The target is a DUF3775 domain-containing protein from Wenxinia, or possibly one domain of it. Its binding site is largely helical and acidic, with exposed hydrophobic side chains among the glutamates.

Target sequence: MIGIATWKVLEVIELGHELDAAESDFDDYVENLTEDEQAALVALMWVGRGSFDSDDWEDALNTAMTEASHPTAEYLKGTPHFADHLESGLDEMGLSEADDEDEEEDDLLATGDEDEE

The starting design is a 71-residue minibinder: MSELKKLFLIFLYKVKNGEPYSTAFLEFRKEAYKYRDENGNFSEKELLKYYFKMLKTRKKYRKYYEKKLNQ

The predicted pose of the binder on its target:
Amino acid sequence: MIGIATWKVLEVIELGHELDAAESDFDDYVENLTEDEQAALVALMWVGRGSFDSDDWEDALNTAMTEASHPTAEYLKGTPHFADHLESGLDEMGLSEADDEDEEEDDLLATGDEDEE
Amino acid sequence: MSELKKLFLIFLYKVKNGEPYSTAFLEFRKEAYKYRDENGNFSEKELLKYYFKMLKTRKKYRKYYEKKLNQ
């Protein structure tokens, strides 16, 4: 575990893509996370941005904890493409959805086989 | 079929029929909030699965919008 549950990172990513409509929700969500969780978000973004290797996770996390001087939400929003960086960070840390062999999933996700029984 | 699956299928239907992704996502999030505990943790592992699927949906539909705008 990287110090924040994966689903919380996904929530931040989705809200971060919707700042035009959901900035207050984003701010409230991130700022109500614990300090440890906020540091994990920042470190994860750095890994996804390429500032730290995923093997250097502890260093990234310690740096985020030590150098936190701004509200985390403001720092994330001030970083170009931060939501995309968080997505990449999940991939680098091996926390993405398991290998997905559902290539037709785009159609199945979009259409769904209607499980009607 | 689980209630979460029904909520996700409704989300997909809305997006496929032209509802803005942000609106559809926020509606799903609101309706799915009862599957969280009082600390905000998912009480159903299935919710994580649908968050990943929503993320894939966003990427797919964002590419289409960007492609059309750059025509």

Its second and third helices meet the target's W7, L10, E11, E14 and E18, while its first lies against the target's acidic tail. All structures and binding effects here are computed, and none is measured. Each set of replacements is made in the best binder so far, called the working design.

## Design 1: Y21D/F52Y/R58K

The Y21D/F52Y/R58K variant is predicted to bind much less strongly, and it has no reliable pose. In the working design, Y21 hydrogen-bonds to target E14, F52 rests on target T6, L10, S96 and E97, and R58 forms salt bridges with target E14 and E18. An aspartate near glutamates may be repelled, but the three effects cannot be separated.

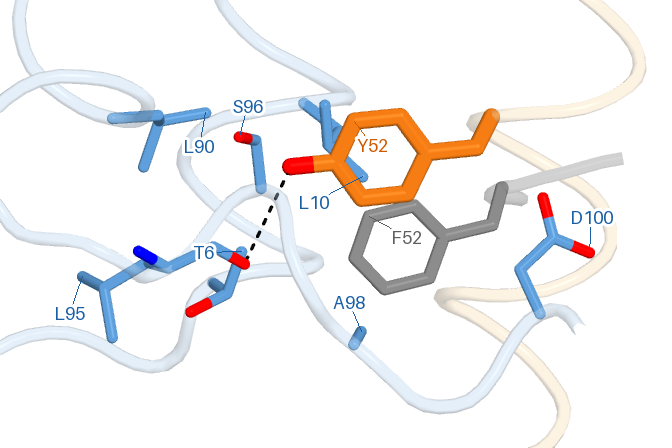
F52Y near target T6, L10, L90 and S96, with the old side chain gray, the new one orange and target residues blue. In every panel, a dashed line is a polar contact in that particular model; a bond that most other predictions lack is treated as absent in the text.

## Design 2: K5L

K5L makes predicted binding weaker, leaving the pose uncertain. Leucine cannot keep the lysine's salt bridge to target D115, which suggests that positive charge helps beside the acidic tail.

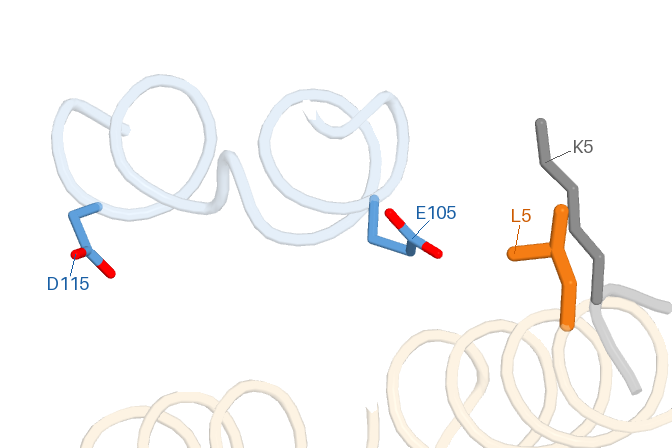
K5L with target E105 and D115.

## Design 3: S22R/Y51F/R62K

For the S22R/Y51F/R62K variant, the computed strength of binding falls, and no dependable pose emerges. Before the change, S22 sits against target E18 and R62 only grazes the target. Y51 covers target L10 and E11 and hydrogen-bonds to the latter. Phenylalanine lacks the hydroxyl for that bond, one possible cause of the drop.

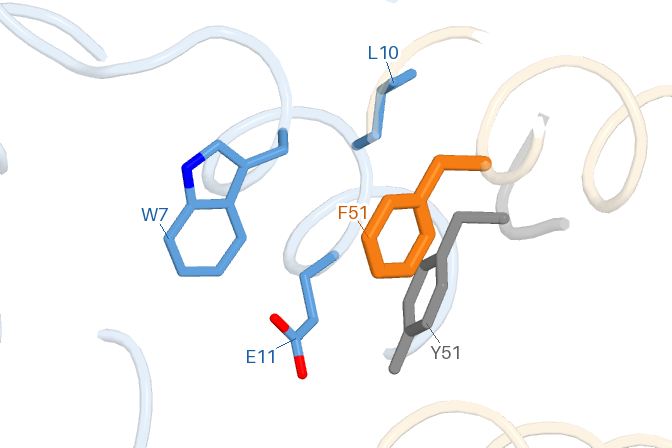
Y51F with target W7, L10 and E11.

## Design 4: R29S

The model says R29S greatly weakens the interface, and it cannot place the binder with confidence. R29 lies along target E11 and forms a salt bridge with it. Serine has neither the reach nor the charge, so this lone replacement points to R29 as an anchor.

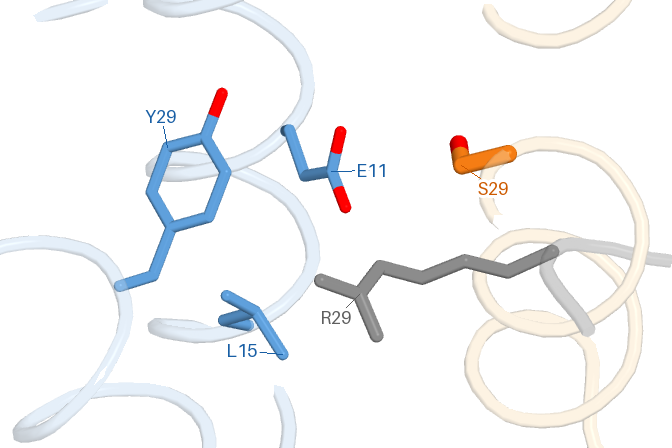
R29S with target E11, L15 and Y29.

## Design 5: N41H/F42I

With N41H/F42I, predicted binding is about level with the working design, which stays unchanged. Both loop residues lose their contact with target W7, so those contacts appear dispensable.

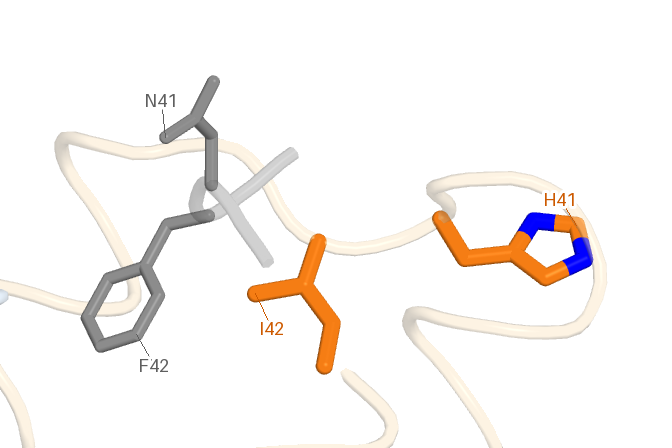
N41H/F42I, with the old binder laid onto the new pose and no target residue close enough to draw.

## Design 6: K16R/F52W

If the binder undergoes K16R/F52W, its complex is expected to form more readily. This becomes the working design. Position 16 goes from a marginal contact with target T111 to no steady one. W52 keeps the phenylalanine's contacts with target L10, S96 and E97, and exchanges target T6 for L90. The larger ring plausibly fills this partly hydrophobic patch better, though it is not tested alone.

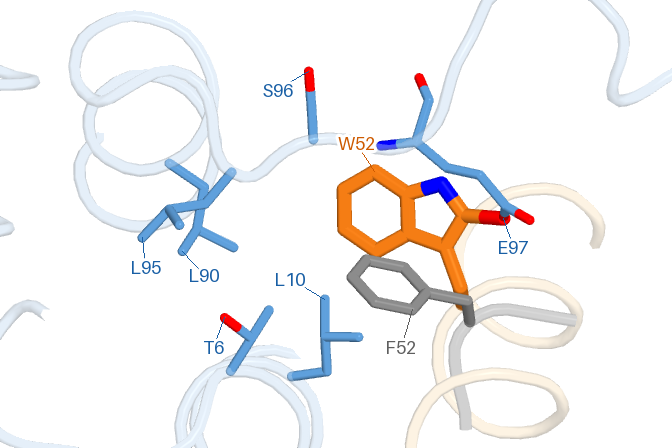
F52W among target T6, L10, L90, S96 and E97.

## Design 7: E44D

The E44D variant probably binds more strongly, according to the prediction, and is carried forward. Both side chains touch target W7, but the shorter aspartate also hydrogen-bonds to it, perhaps because its carboxylate better meets the indole NH. At target E11, a hydrogen bond from binder Y33 appears and a salt bridge from binder R36 disappears.

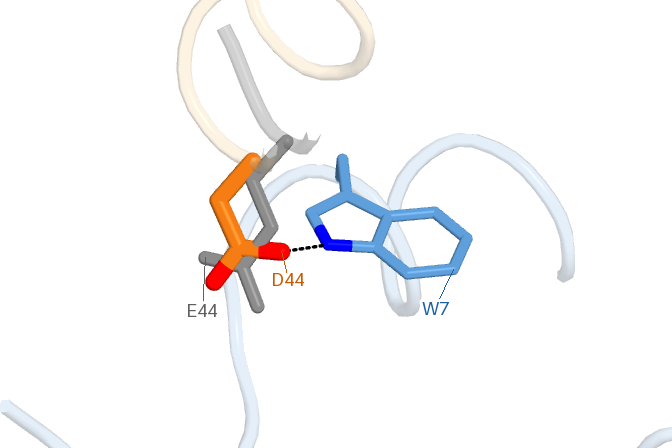
E44D beside target W7.

## Design 8: F25L/L48E/L55V/K60E

F25L/L48E/L55V/K60E makes modelled binding stronger, and all four replacements are kept. L25 retains target E14 and L15 but releases E18, while E48 retains target T6 but releases W7. V55 rests on target E14, without the leucine's backbone hydrogen bond there or its contact with target E87. E60 gives up a salt bridge to target D106.

These losses do not explain the gain. The pose shifts, however, bringing binder Y21 and S22 against target E18 and binder L26 against target D25, so the binder may sit better as a whole.

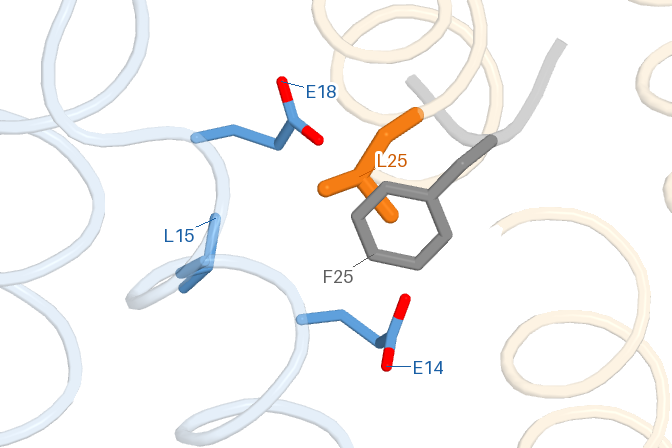
F25L with target E14, L15 and E18.

## Design 9: F8Q/Y21K/D44E/Y51H

For the F8Q/Y21K/D44E/Y51H variant, predicted binding strength drops sharply and the pose becomes unreliable. F8 has no steady contact to lose here. The other three replaced residues all make hydrogen bonds: Y21 to target E14, D44 to target W7 and Y51 to target E11. Disturbing them together probably costs too much.

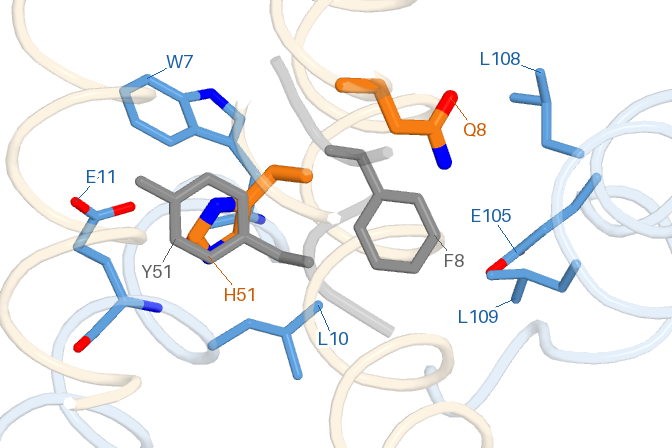
Y51H and F8Q with target W7, L10, E11, E105, L108 and L109.

## Design 10: E48D/K49D/Y51F/W52L

The model says E48D/K49D/Y51F/W52L severely weakens the interface. The pose moves, and D48 keeps target T6 while adding a hydrogen bond to the backbone of target W7. D49, however, trades a salt bridge with target E105 for a like charge near target D100. F51 loses the hydrogen bond to target E11, and L52 touches only target L10. Repulsion and poorer packing may both contribute.

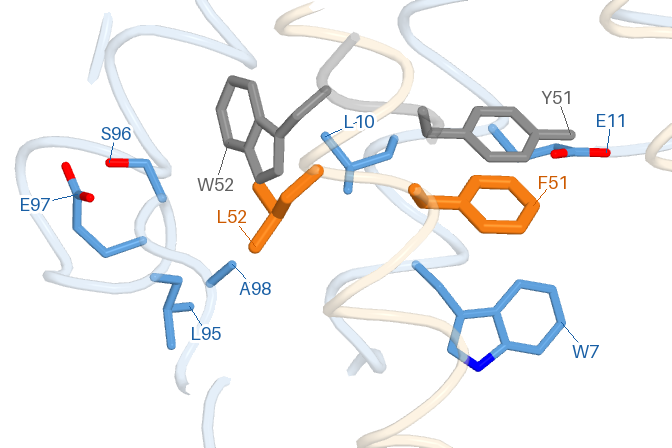
W52L and Y51F with target W7, L10, E11, S96 and E97.

## Design 11: L25F/W52K

With L25F/W52K, predicted binding is down against the working design. F25 touches target E14 and L15, just as the leucine does. K52 hydrogen-bonds to the backbone of target L95 and E97 but abandons target L10 and L90. The new polar bonds seem a poor exchange for hydrophobic packing.

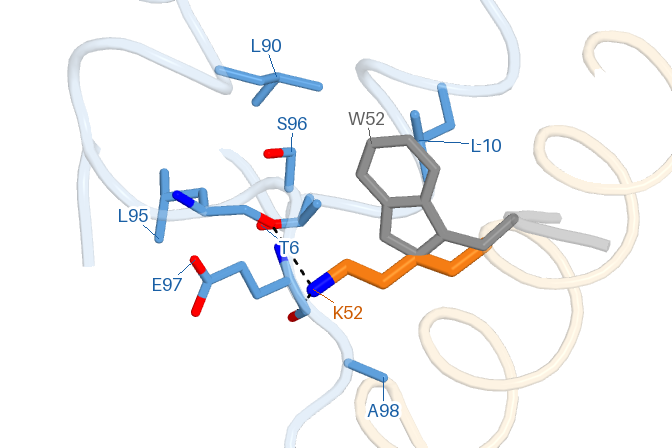
W52K with target L10, L90, L95, S96, E97 and A98.

## Design 12: A32M/N41P/M54L

With A32M/N41P/M54L, the complex is expected to form more readily, making this the working design. M32 only brushes target W7, P41 has no steady contact, and position 54 still grazes target E14. These contacts do not account for the gain. It may be indirect, since binder K5 gains a salt bridge to target E105 and binder Y33 settles against target E11.

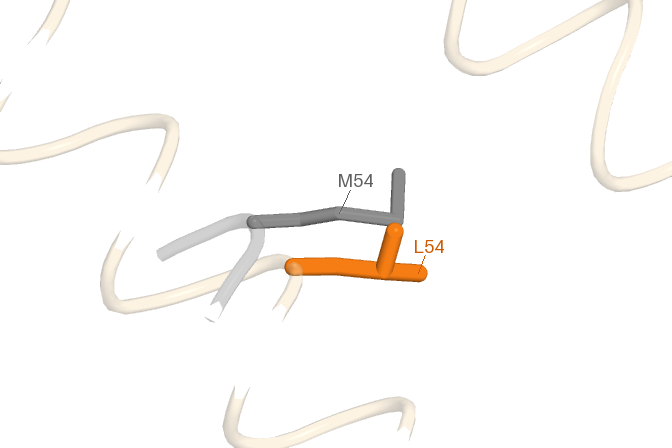
M54L, with no target residue close enough to draw.

## Design 13: F8I/K59L

The F8I/K59L variant is predicted to bind less strongly. Position 8 moves from target L109 to L108, and L59 loses the lysine's salt bridge to target E87. Binder R58 picks up that glutamate, but several polar links to target E105 vanish. Losing charge pairs on so acidic a surface is a plausible cause.

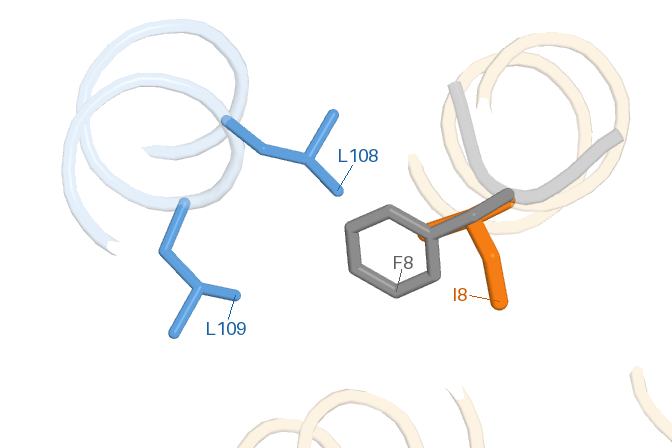
F8I with target L108 and L109.

## Design 14: W52H/V55K/R58Y

W52H/V55K/R58Y makes computed binding much weaker. H52 keeps target L10 and S96 but misses L90 and E97. Y58 still touches target H17 but cannot keep the arginine's salt bridge to target E14. K55 adds a salt bridge to target E87 and a backbone hydrogen bond to target E14, apparently too little to compensate.

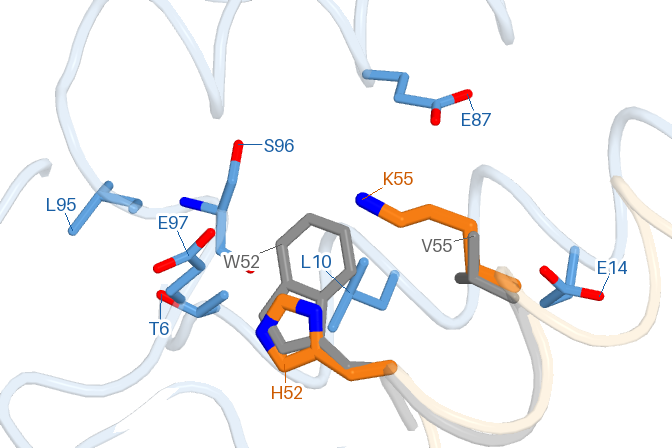
W52H and V55K with target L10, E14, E87, S96 and E97.

## Design 15: W52K/V55Y

For the W52K/V55Y variant, the predicted strength of binding shrinks greatly. K52 bonds to the backbone of target E97 but loses target L90 and S96, while Y55 leaves target E14 for L10 and E87. The pose shifts, adding first-helix contacts with the target's tail and shedding second-helix contacts with target E18, A22 and D25. The bulky tyrosine may help push the binder out of position.

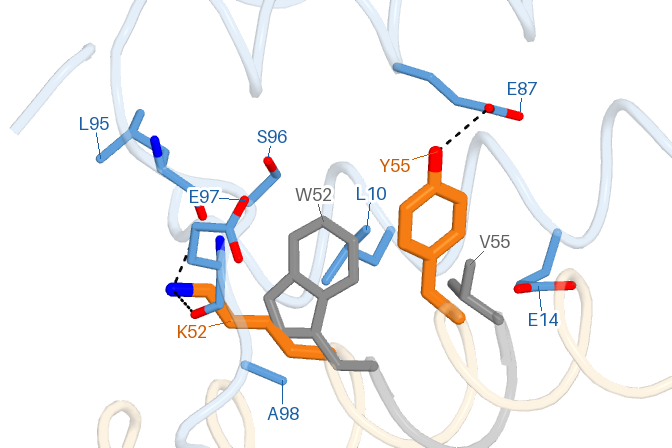
W52K and V55Y with target L10, E14, E87, E97 and A98.

## Design 16: T57V

The model says T57V leaves the interface about as strong as before, and it is not adopted. Neither threonine nor the similarly sized valine makes a steady target contact.

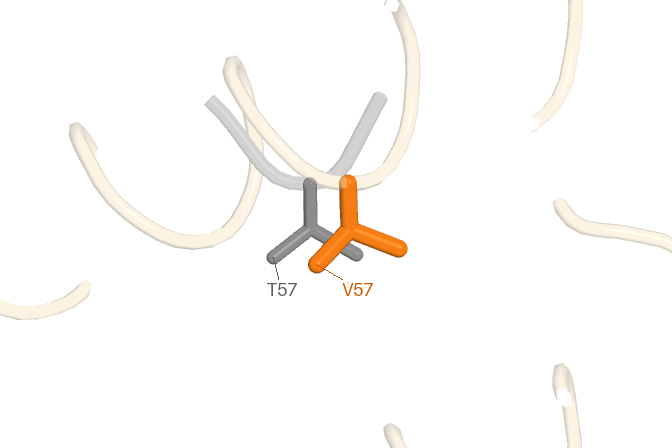
T57V, with no target residue close enough to draw.

## Design 17: R29Q/K53I

With R29Q/K53I, predicted binding falls below that of the working design. R29 now pairs with both target E11 and D25 and touches target L15, whereas neutral Q29 reaches only E11, through packing and a hydrogen bond. I53 adds contact with target L109 but loses a salt bridge to target D106. As with R29S, lost positive charge is a likely explanation.

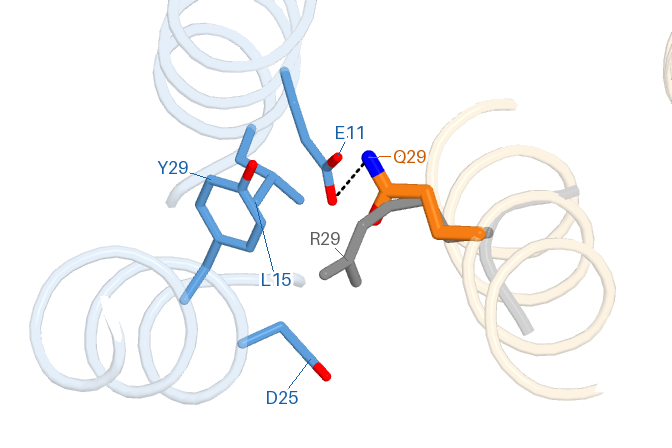
R29Q with target E11, L15, D25 and Y29.

## Design 18: R29I/L47F/Y51K

If the binder undergoes R29I/L47F/Y51K, its complex is expected to form far less readily. I29 touches target E11 but makes neither of the arginine's salt bridges. F47 meets target W7, as the leucine does. K51 forms a salt bridge to target E11 yet loses the tyrosine's contact with target W7. Supplying the charge from position 51 seems no substitute for the arginine and tyrosine together.

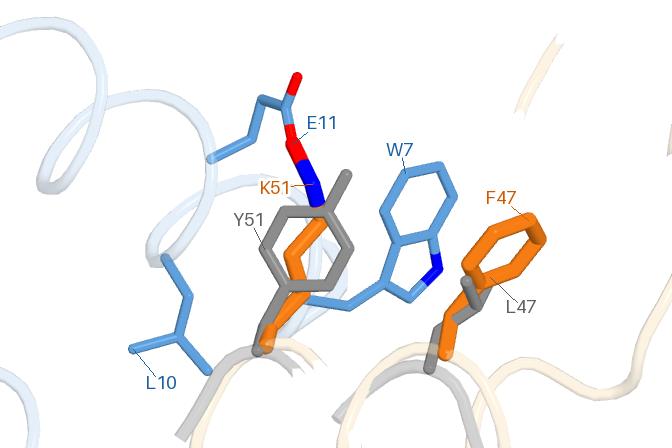
Y51K and L47F with target W7, L10 and E11.

## Design 19: T57V/Y65M

The T57V/Y65M variant is predicted to bind more strongly and becomes the working design. Neither position has a steady target contact before or after, and binder K5, K49 and Y50 lose their links to target E105, so contacts do not explain the result. Because T57V alone makes little difference, the gain probably comes from Y65M or from the combination.

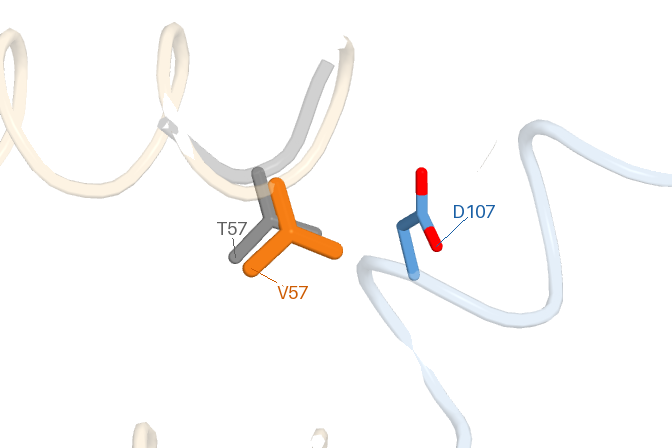
T57V with target D107.

## What the predictions favor

Design 19 is the best overall, with a confidently modelled interface and predicted binding far stronger than at the start. It carries K16R/F25L/A32M/N41P/E44D/L48E/F52W/M54L/L55V/T57V/K60E/Y65M.

Final sequence: MSELKKLFLIFLYKVRNGEPYSTALLEFRKEMYKYRDENGPFSDKELEKYYWKLVKVRKEYRKYMEKKLNQ

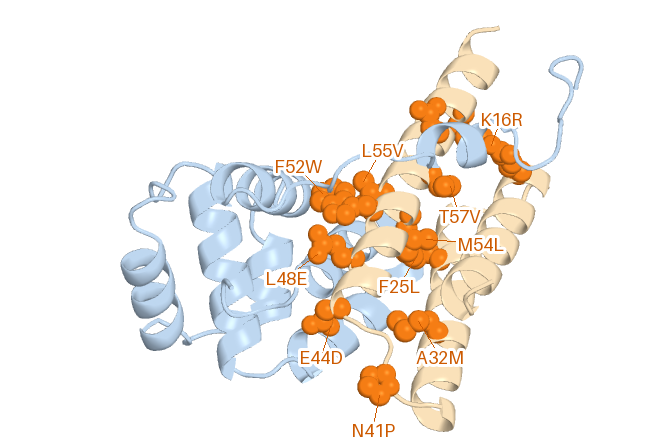
The final complex, with the target pale blue, the binder pale orange and side chains that differ from the start as orange spheres.

The predictions favor long, positive side chains facing the target's acids. Binder R29 pairs with target E11 and D25, R58 with target E14, K59 with target E87 and R62 with target E18. They also favor tyrosines that both pack and hydrogen-bond, with binder Y21 reaching target E14, and binder Y33 and Y51 reaching target E11.

Binder position 52 does best with tryptophan, which spans target L10, L90, S96 and E97. Aspartate at binder position 44 suits target W7, and compact aliphatic residues at binder positions 25 and 55 fit against target E14.

The changes to avoid are removing the charge at position 29, replacing the tyrosines at 21 and 51, shrinking W52, enlarging V55 and putting an acid at 49 near the target's own. Of these, only position 29 is tested alone, so the rest are inferences from combined replacements.